Client: My target is a bacterial FAD synthase: MPKSIVTIGAFDGVHRGHQALMREIVQRGRLLNIPTVVYTFDPPPRAYFQNAHMLSSIHEKVRRLQALGLDHCIVAKFNEKYLKQTACQFMDELQQLNPVEIVVGKDFRFGKDRSGDVTLLKECFKVRIIEPIICSNGKVISSTRIRELVSRGENRQAFSLLGWPV
The starting minibinder is: MDFSPLLNLPKKKRITGVRISPDGKNLIVTLSNENGSVEVYFLRGKDEEFLRALRAKLERQVGNPDAEKMLEVIDEFERRARQ

Co-folded model of the target and the binder:
């Protein structure tokens, strides 16, 4: 079975913090001569549950991931059917990718009723926790902060944190 | 042999769609079952081994009413890549 490096997340906007992570994953995949896979969601869970404003369309997100050199992108359709998937079924999907490492945020949850967490993932996989990237002003780069900047009309600062041509 | 792990993800899903991204750069394969669907994007280059495996899997899917149309999309994707 071919091996892989898998990262899982919403990655809304593919901001500079996401980019730093993706570049490191791509470099590692090339060093090990194994494919890199990003597993993401459409819509992002926050947009589905909370109607949060999306920083990028799914097409823009995929193009940004492609520009960073990722090999494959899996987009789970986030809907009522997806919400019925058990944590065990999600883990079985991940096993099909034969990951040498799974990279996720510390608060990642999955499966019906958020029944799966990083502790459960570690039972079957080598898991690495994403370290947040802090910008020069000492604050964490996050999609939530970027959405707040956009809502206040602070577009120059928002675009600086996103790091993509306008 | 189907050595592409992405086409076997998950084992109980069927290929239910093949399309070309709006910018023409990606082939998008939809895998679906009772628990939902995923779309698989191939982001780096043309992978002839993957396209061959994808065609073989479509040809073997019993009860896929749109397999011919999906094969035509793969043909178009390859044609665009030669330009």
């Amino acid at each position: 079975m071919p091996k892989s490096i898998v990262t899982i997340g919403a990655f809304d906007g593919v901001h500079r913090g996401h980019q730093a992570l993706m570049r490191e994953i791509v470099q590692r995949g090339r060093l090990l001569n194994i494919p890199t896979v990003v597993y993401t969601f459409d819509p992002p869970p926050r947009a589905y549950f909370q109607n949060a404003h999306m920083l990028s369309s799914i097409h823009e997100k995929v193009r940004r991931l492609q520009a960073l050199g990722l090999d494959h992108c899996i987009v789970a359709k986030f809907n009522e059917k997806y919400l019925k998937q058990t944590a065990c079924q999600f883990m079985d999907e991940l096993q099909q990718l034969n990951p040498v490492e799974i990279v996720v945020g510390k608060d990642f949850r999955f499966g019906k009723d958020r029944s799966g967490d990083v502790t459960l993932l570690k039972e079957c996989f080598k898991v690495r926790i994403i370290e947040p990237i802090i910008c020069s002003n000492g604050k964490v780069i996050s999609s939530t902060r970027i959405r707040e900047l956009v809502s206040r009309g602070e577009n120059r600062q928002a675009f600086s944190l996103l790091g993509w041509p306008v | 042999m189907d050595f592409s792990p992405l086409l076997n993800l998950p084992k109980k899903k069927r290929i239910t769609g093949v399309r070309i991204s709006p910018d023409g750069k990606n082939l998008i394969v939809t895998l679906s079952n009772e628990n939902g669907s995923v779309e698989v994007y191939f982001l780096r280059g043309k992978d002839e081994e993957f396209l061959r495996a994808l065609r073989a899997k479509l040809e073997r899917q019993v009860g896929n009413p749109d397999a011919e149309k999906m094969l035509e999309v793969i043909d178009e994707f390859e044609r665009r890549a030669r330009q």
Where do they meet?

Consultant: The binder's third strand pairs, backbone to backbone, with the target's strand from C73 to K77. Its first helix lies against target I74, E93 and L97, and the loop after the strand reaches target Q66 and D71. All structures and binding outcomes here are computed, and none is measured. Each variant is compared with the template, the best design so far, and swap positions always refer to the binder.

Client: Take Y to N at position 41. The tyrosine rests on target V62 and V75 and pairs with the C73 backbone.

Consultant: The score is about level, so the template stays. Asparagine loses target V75 but keeps V62 and the backbone bond, which may matter more than the ring.

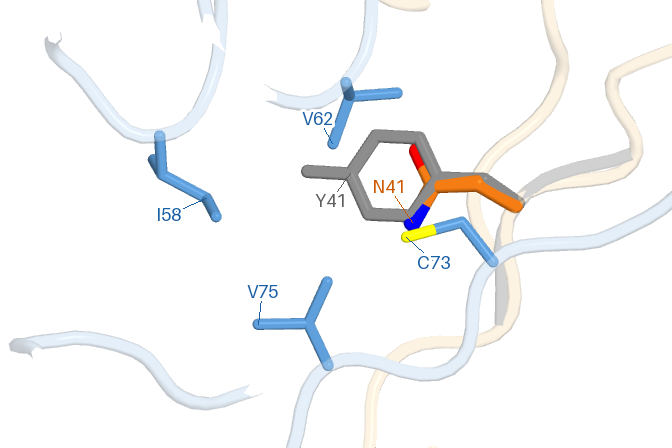
Y to N at position 41 near target V62, C73 and V75, with the old side chain gray, the new one orange and target residues blue. Only one of the repeated predictions is pictured each time, with dashes for its possible hydrogen bonds; the text goes by what most predictions agree on, which may be fewer bonds.

Client: What about G to A at position 36, where the strand grazes target K81?

Consultant: That is expected to hurt. Alanine only brushes target K81, Y82 and Q85. The contacts explain little, though the backbone may need glycine's flexibility.

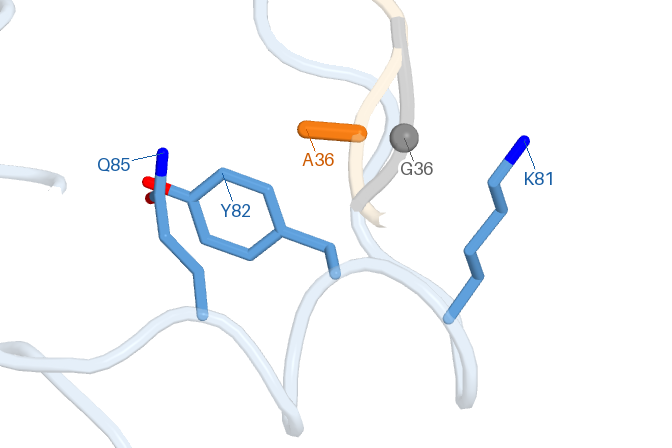
G to A at position 36, near target K81, Y82 and Q85.

Client: Now K to R at position 25, Y to L at position 41 and F to K at position 42. K25 sits near target R63, Y41 on V62 and V75, and F42 on H72.

Consultant: This variant is far inferior by the score. The binder shifts: R25 has no stable partner, L41 moves to target H72, and K42 bonds to the Q66 and D71 backbones. The strand pairing seems to slip, though no single swap can be blamed.

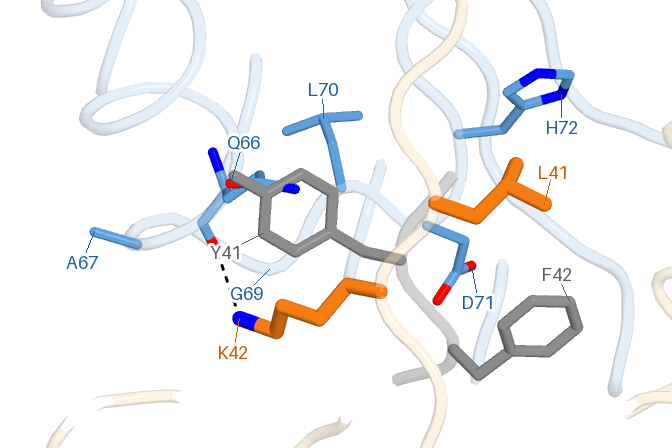
Y to L at position 41 and F to K at position 42 near target Q66, D71 and H72, with the old binder overlaid on the new pose.

Client: And N to R at position 35 with V to M at position 38? N35 skims target K81, Y82 and Q89, while V38 touches I74 and A76.

Consultant: Little change is expected. R35 meets target Q89, and M38 keeps I74 but trades A76 for E93, apparently an even exchange.

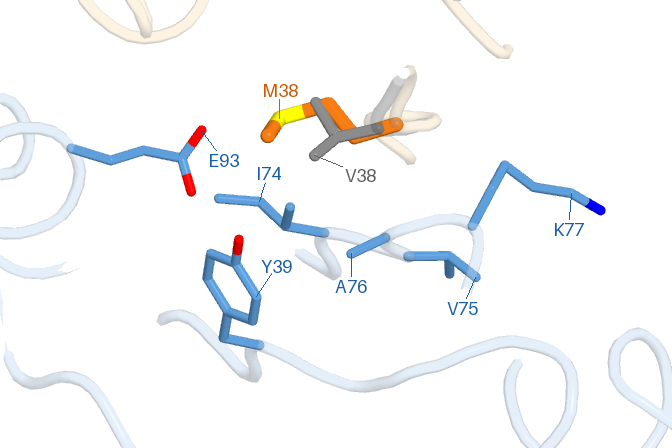
V to M at position 38, near target I74, A76 and E93.

Client: Consider L to F at position 43. This loop leucine touches target Q66 and the stretch from L70 to C73.

Consultant: It is expected to help, and becomes the template. Phenylalanine keeps those neighbors and adds target V62 and L65. The larger ring probably covers this hydrophobic patch more fully.

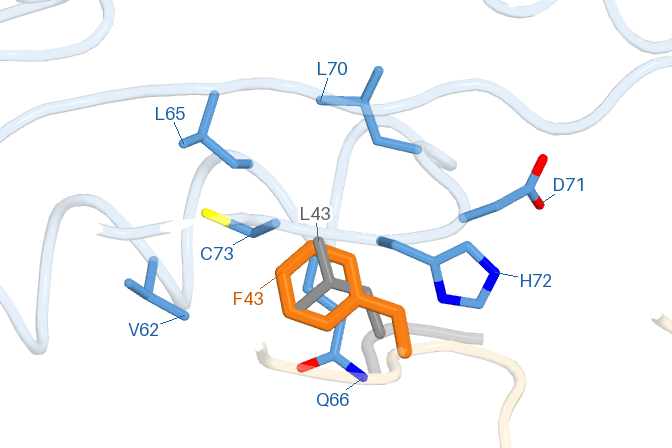
L to F at position 43, among target V62, L65, Q66 and L70.

Client: How about V to I at position 38 and E to D at position 39? V38 lies on target I74 and A76, and E39 pairs with the V75 backbone.

Consultant: The score hardly moves, although the pose does. I38 takes over the pairing with target V75, and D39 hydrogen-bonds to H72, perhaps compensating for contacts the first helix loses.

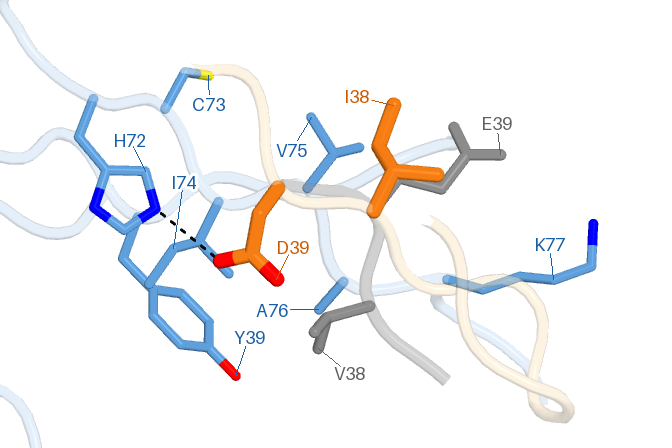
V to I at position 38 and E to D at position 39, near target H72, I74 and V75.

Client: What of M to Q at position 70, in the third helix, with no lasting target contact?

Consultant: It is predicted to be neutral. Glutamine also stays clear of the target, so the template stands.

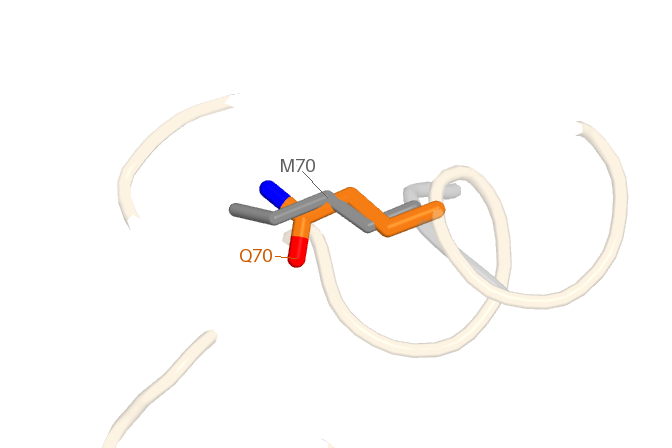
M to Q at position 70, with no target residue close enough to draw.

Client: Next are N to Y at position 8, G to E at position 36 and R to N at position 44. N8 and G36 brush target Q96 and K81 respectively, and R44 forms a salt bridge with D71.

Consultant: Together they are expected to hurt badly. Y8 reaches target M1, P2 and Q96. E36 bonds to Q85 but approaches the negative E93, and N44 keeps only a hydrogen bond to D71. Repulsion, the lost bridge and the lost glycine could each contribute.

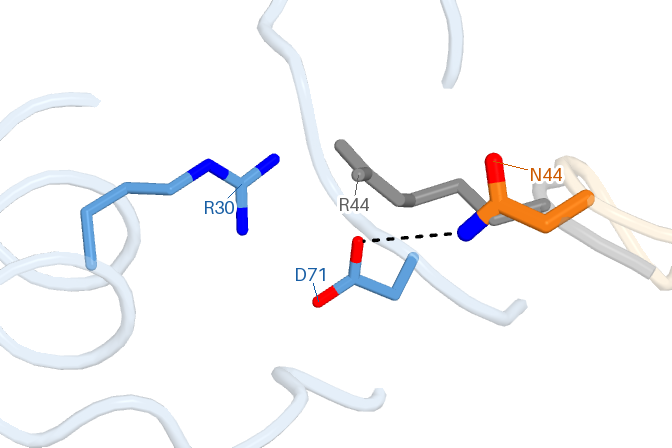
R to N at position 44, near target R30 and D71.

Client: Suppose we make L to A at position 6 and F to V at position 42. L6 sits against target H72, I74 and L97, and F42 against H72.

Consultant: By the score, that is much inferior. A6 loses its contacts, while V42 moves to target V62 and the C73 backbone. Weaker helix packing and a displaced strand are both plausible causes.

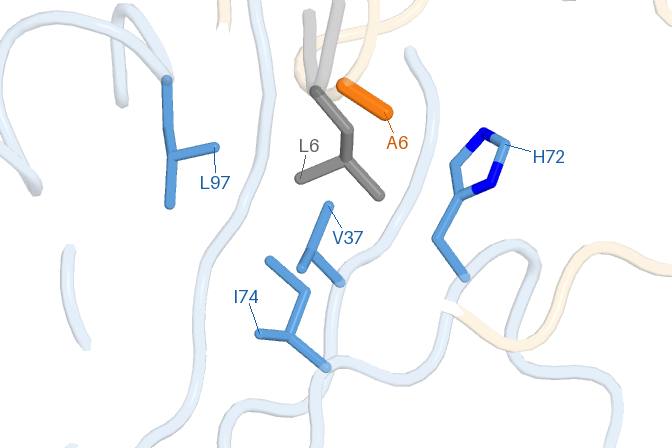
L to A at position 6, near target H72, I74 and L97.

Client: And F to H at position 43, where the ring spans target V62, L65, Q66 and L70 to C73?

Consultant: It comes out roughly even, so phenylalanine stays. Histidine packs only against target Q66, and the contacts don't explain why it costs so little.

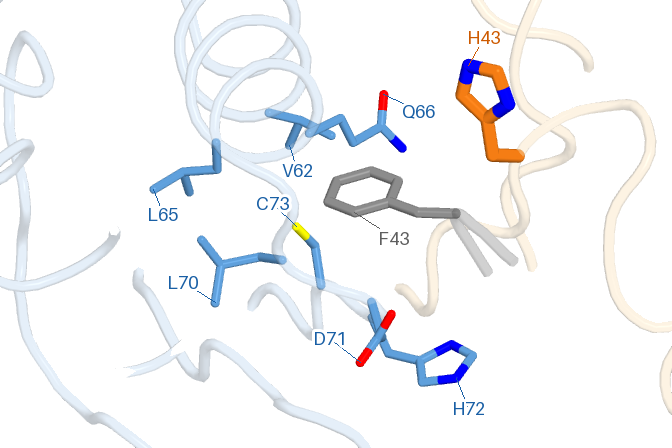
F to H at position 43, near target V62, Q66 and L70.

Client: Take F to L at position 3 with F to Y at position 42. F3 grazes target P2, and F42 leans on H72.

Consultant: The pair is expected to hurt. In a shifted pose, L3 takes target H72, while Y42 bonds to H59 and lies on V62 and V75. Binder S37 loses its pairing with target K77, again suggesting a slipped strand.

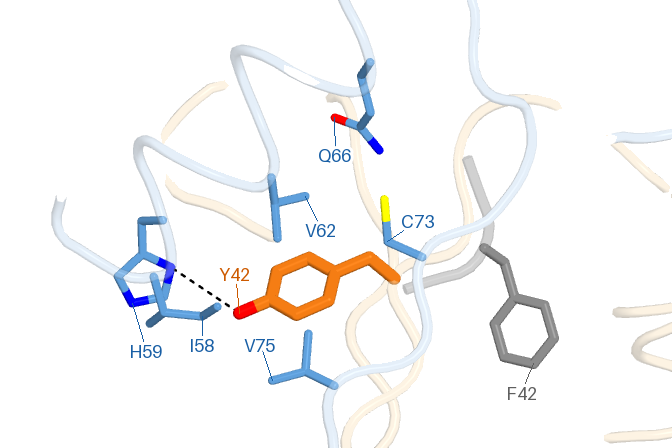
F to Y at position 42 near target H59, V62 and V75, with the old binder overlaid on the new pose.

Client: What if we combine V to I at position 38, E to D at position 39 and M to Q at position 70? V38 touches target I74 and A76, E39 the V75 backbone, and M70 nothing steadily.

Consultant: The score is essentially unchanged. I38 and D39 preserve those contacts, D39 forms a salt bridge with target K77, and Q70 stays away. The interface is probably too similar to matter.

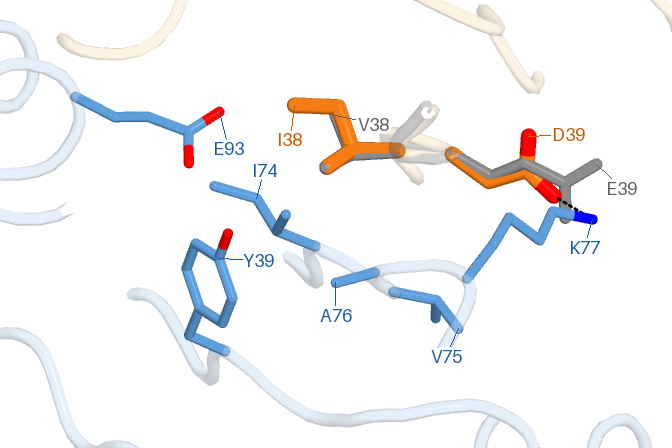
V to I at position 38 and E to D at position 39, near target I74, A76 and K77.

Client: And just V to I at position 38, on target I74 and A76, with M to Q at position 70, off the interface?

Consultant: This is superior by the score, and both swaps enter the template. I38 keeps the same partners, while binder L9 gains target Q96 and Y41 packs against C73. Since Q70 alone is neutral, isoleucine's extra bulk may improve the fit, although neither variant pairing it with D39 shows a gain.

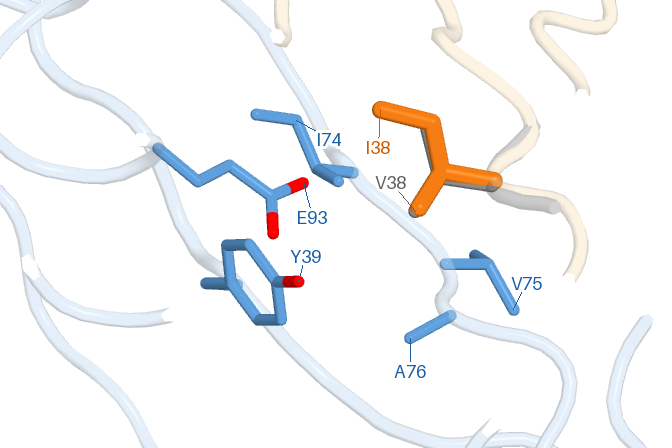
V to I at position 38, near target I74 and A76.

Client: Now F to A at position 3 and P to A at position 22. Here F3 touches target H72, and P22 has no firm contact.

Consultant: They are expected to hurt. Neither alanine engages the target, the binder shifts, and its L6 and L9 lose contacts. Possibly the original residues help position these loops.

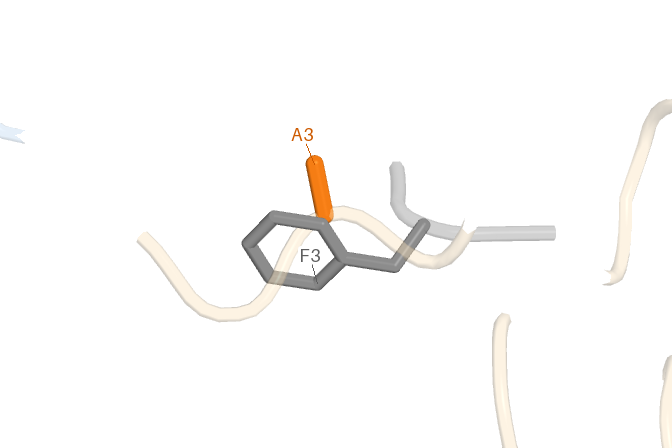
F to A at position 3, with the old binder overlaid on the new pose and no target residue close enough to draw.

Client: Consider P to A at position 10, E to D at position 39 and E to P at position 49. P10 touches target E93, E39 pairs with V75 and bridges to K77, and E49 lies off the interface.

Consultant: The combination is expected to help, and all three carry forward. D39 keeps the pairing and bridge, while A10 and P49 make no stable contact. Binder P5 gains target P35 and H72, and L6 gains I74, so the first helix may sit better. No swap can be credited individually.

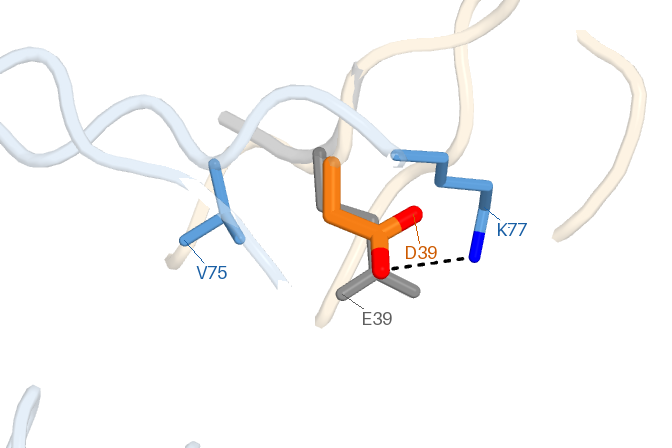
E to D at position 39, beside target V75 and K77.

Client: What about N to Y at position 35? The asparagine hydrogen-bonds to target Q89.

Consultant: That is inferior by the score. Tyrosine keeps the bond and adds target K84 and Q85, but binder Y41 loses target H59. The ring may be nudging the strand out of place.

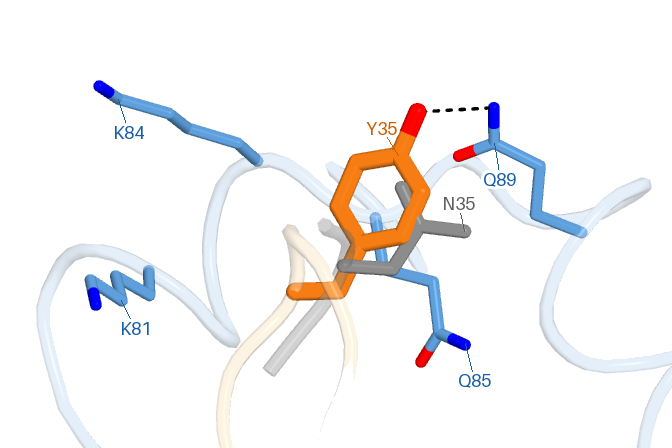
N to Y at position 35, near target K84, Q85 and Q89.

Client: Then F to Y at position 3, P to A at position 22 and F to G at position 43? They touch target P2, H59 and the patch around V62 and L70, respectively.

Consultant: These are expected to hurt. Y3 still meets target P2, but A22 and G43 lose their contacts. Uncovering the hydrophobic patch is a likely cost, though it isn't isolated.

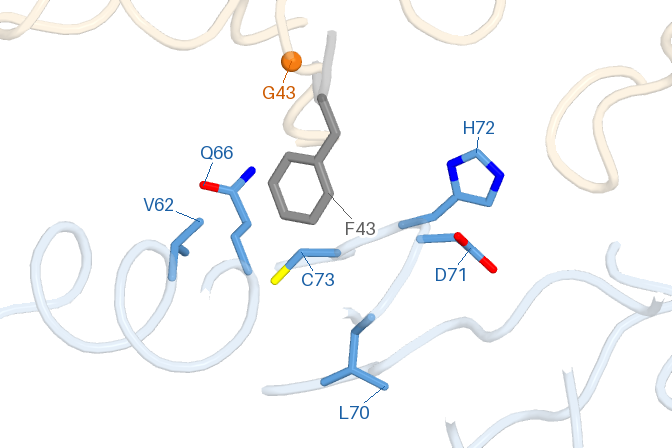
F to G at position 43, near target V62, Q66 and L70.

Client: And L to I at position 6 with D to E at position 47? L6 lies on target H72 and I74, and D47 hydrogen-bonds to H72.

Consultant: The score marks this as inferior. I6 keeps both partners, but E47 loses the bond, and binder F43 loses target V62, H72 and C73. Either change of shape could unsettle the packing around target H72.

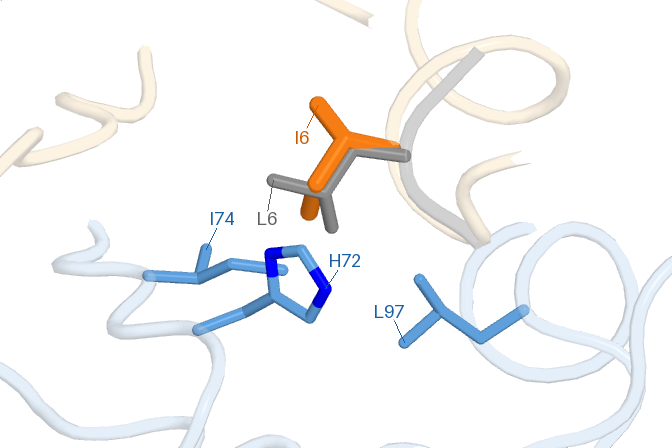
L to I at position 6, near target H72, I74 and L97.

Client: Which design is best overall?

Consultant: The template carrying A10, I38, D39, F43, P49 and Q70. It is far superior to the start by the score, and its predicted interface is confident: MDFSPLLNLAKKKRITGVRISPDGKNLIVTLSNENGSIDVYFFRGKDEPFLRALRAKLERQVGNPDAEKQLEVIDEFERRARQ

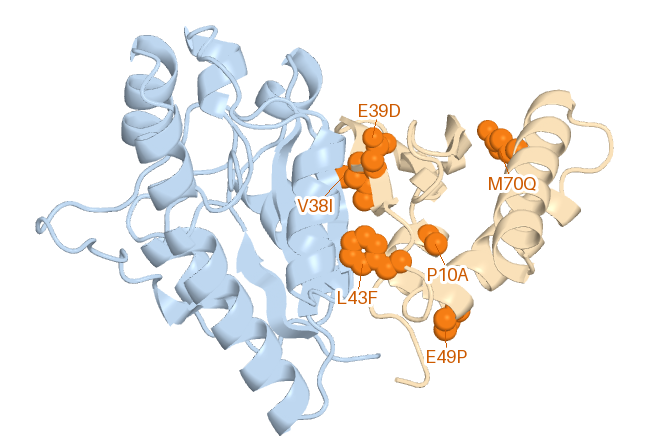
The final complex, with the target pale blue, the binder pale orange and side chains that differ from the start as orange spheres.

Client: So what does this target want?

Consultant: The predictions favor a strand in which binder S37, D39 and Y41 pair with the backbones of target K77, V75 and C73. They favor isoleucine at 38 over target I74 and A76, an acid at 39 for K77, and a ring at 43, with phenylalanine covering V62 and L70 and histidine tolerated. Binder L6 and L9 supply hydrophobic packing against target I74 and L97, while N35 and D47 offer short polar side chains to target Q89 and H72.

They disfavor replacing glycine at 36 or putting tyrosine at 35. Variants that strip the side chain at 6 or 43, or replace F42, also fare worse, though always with other swaps present. Extra contacts alone do not ensure a predicted gain, especially when the strand moves.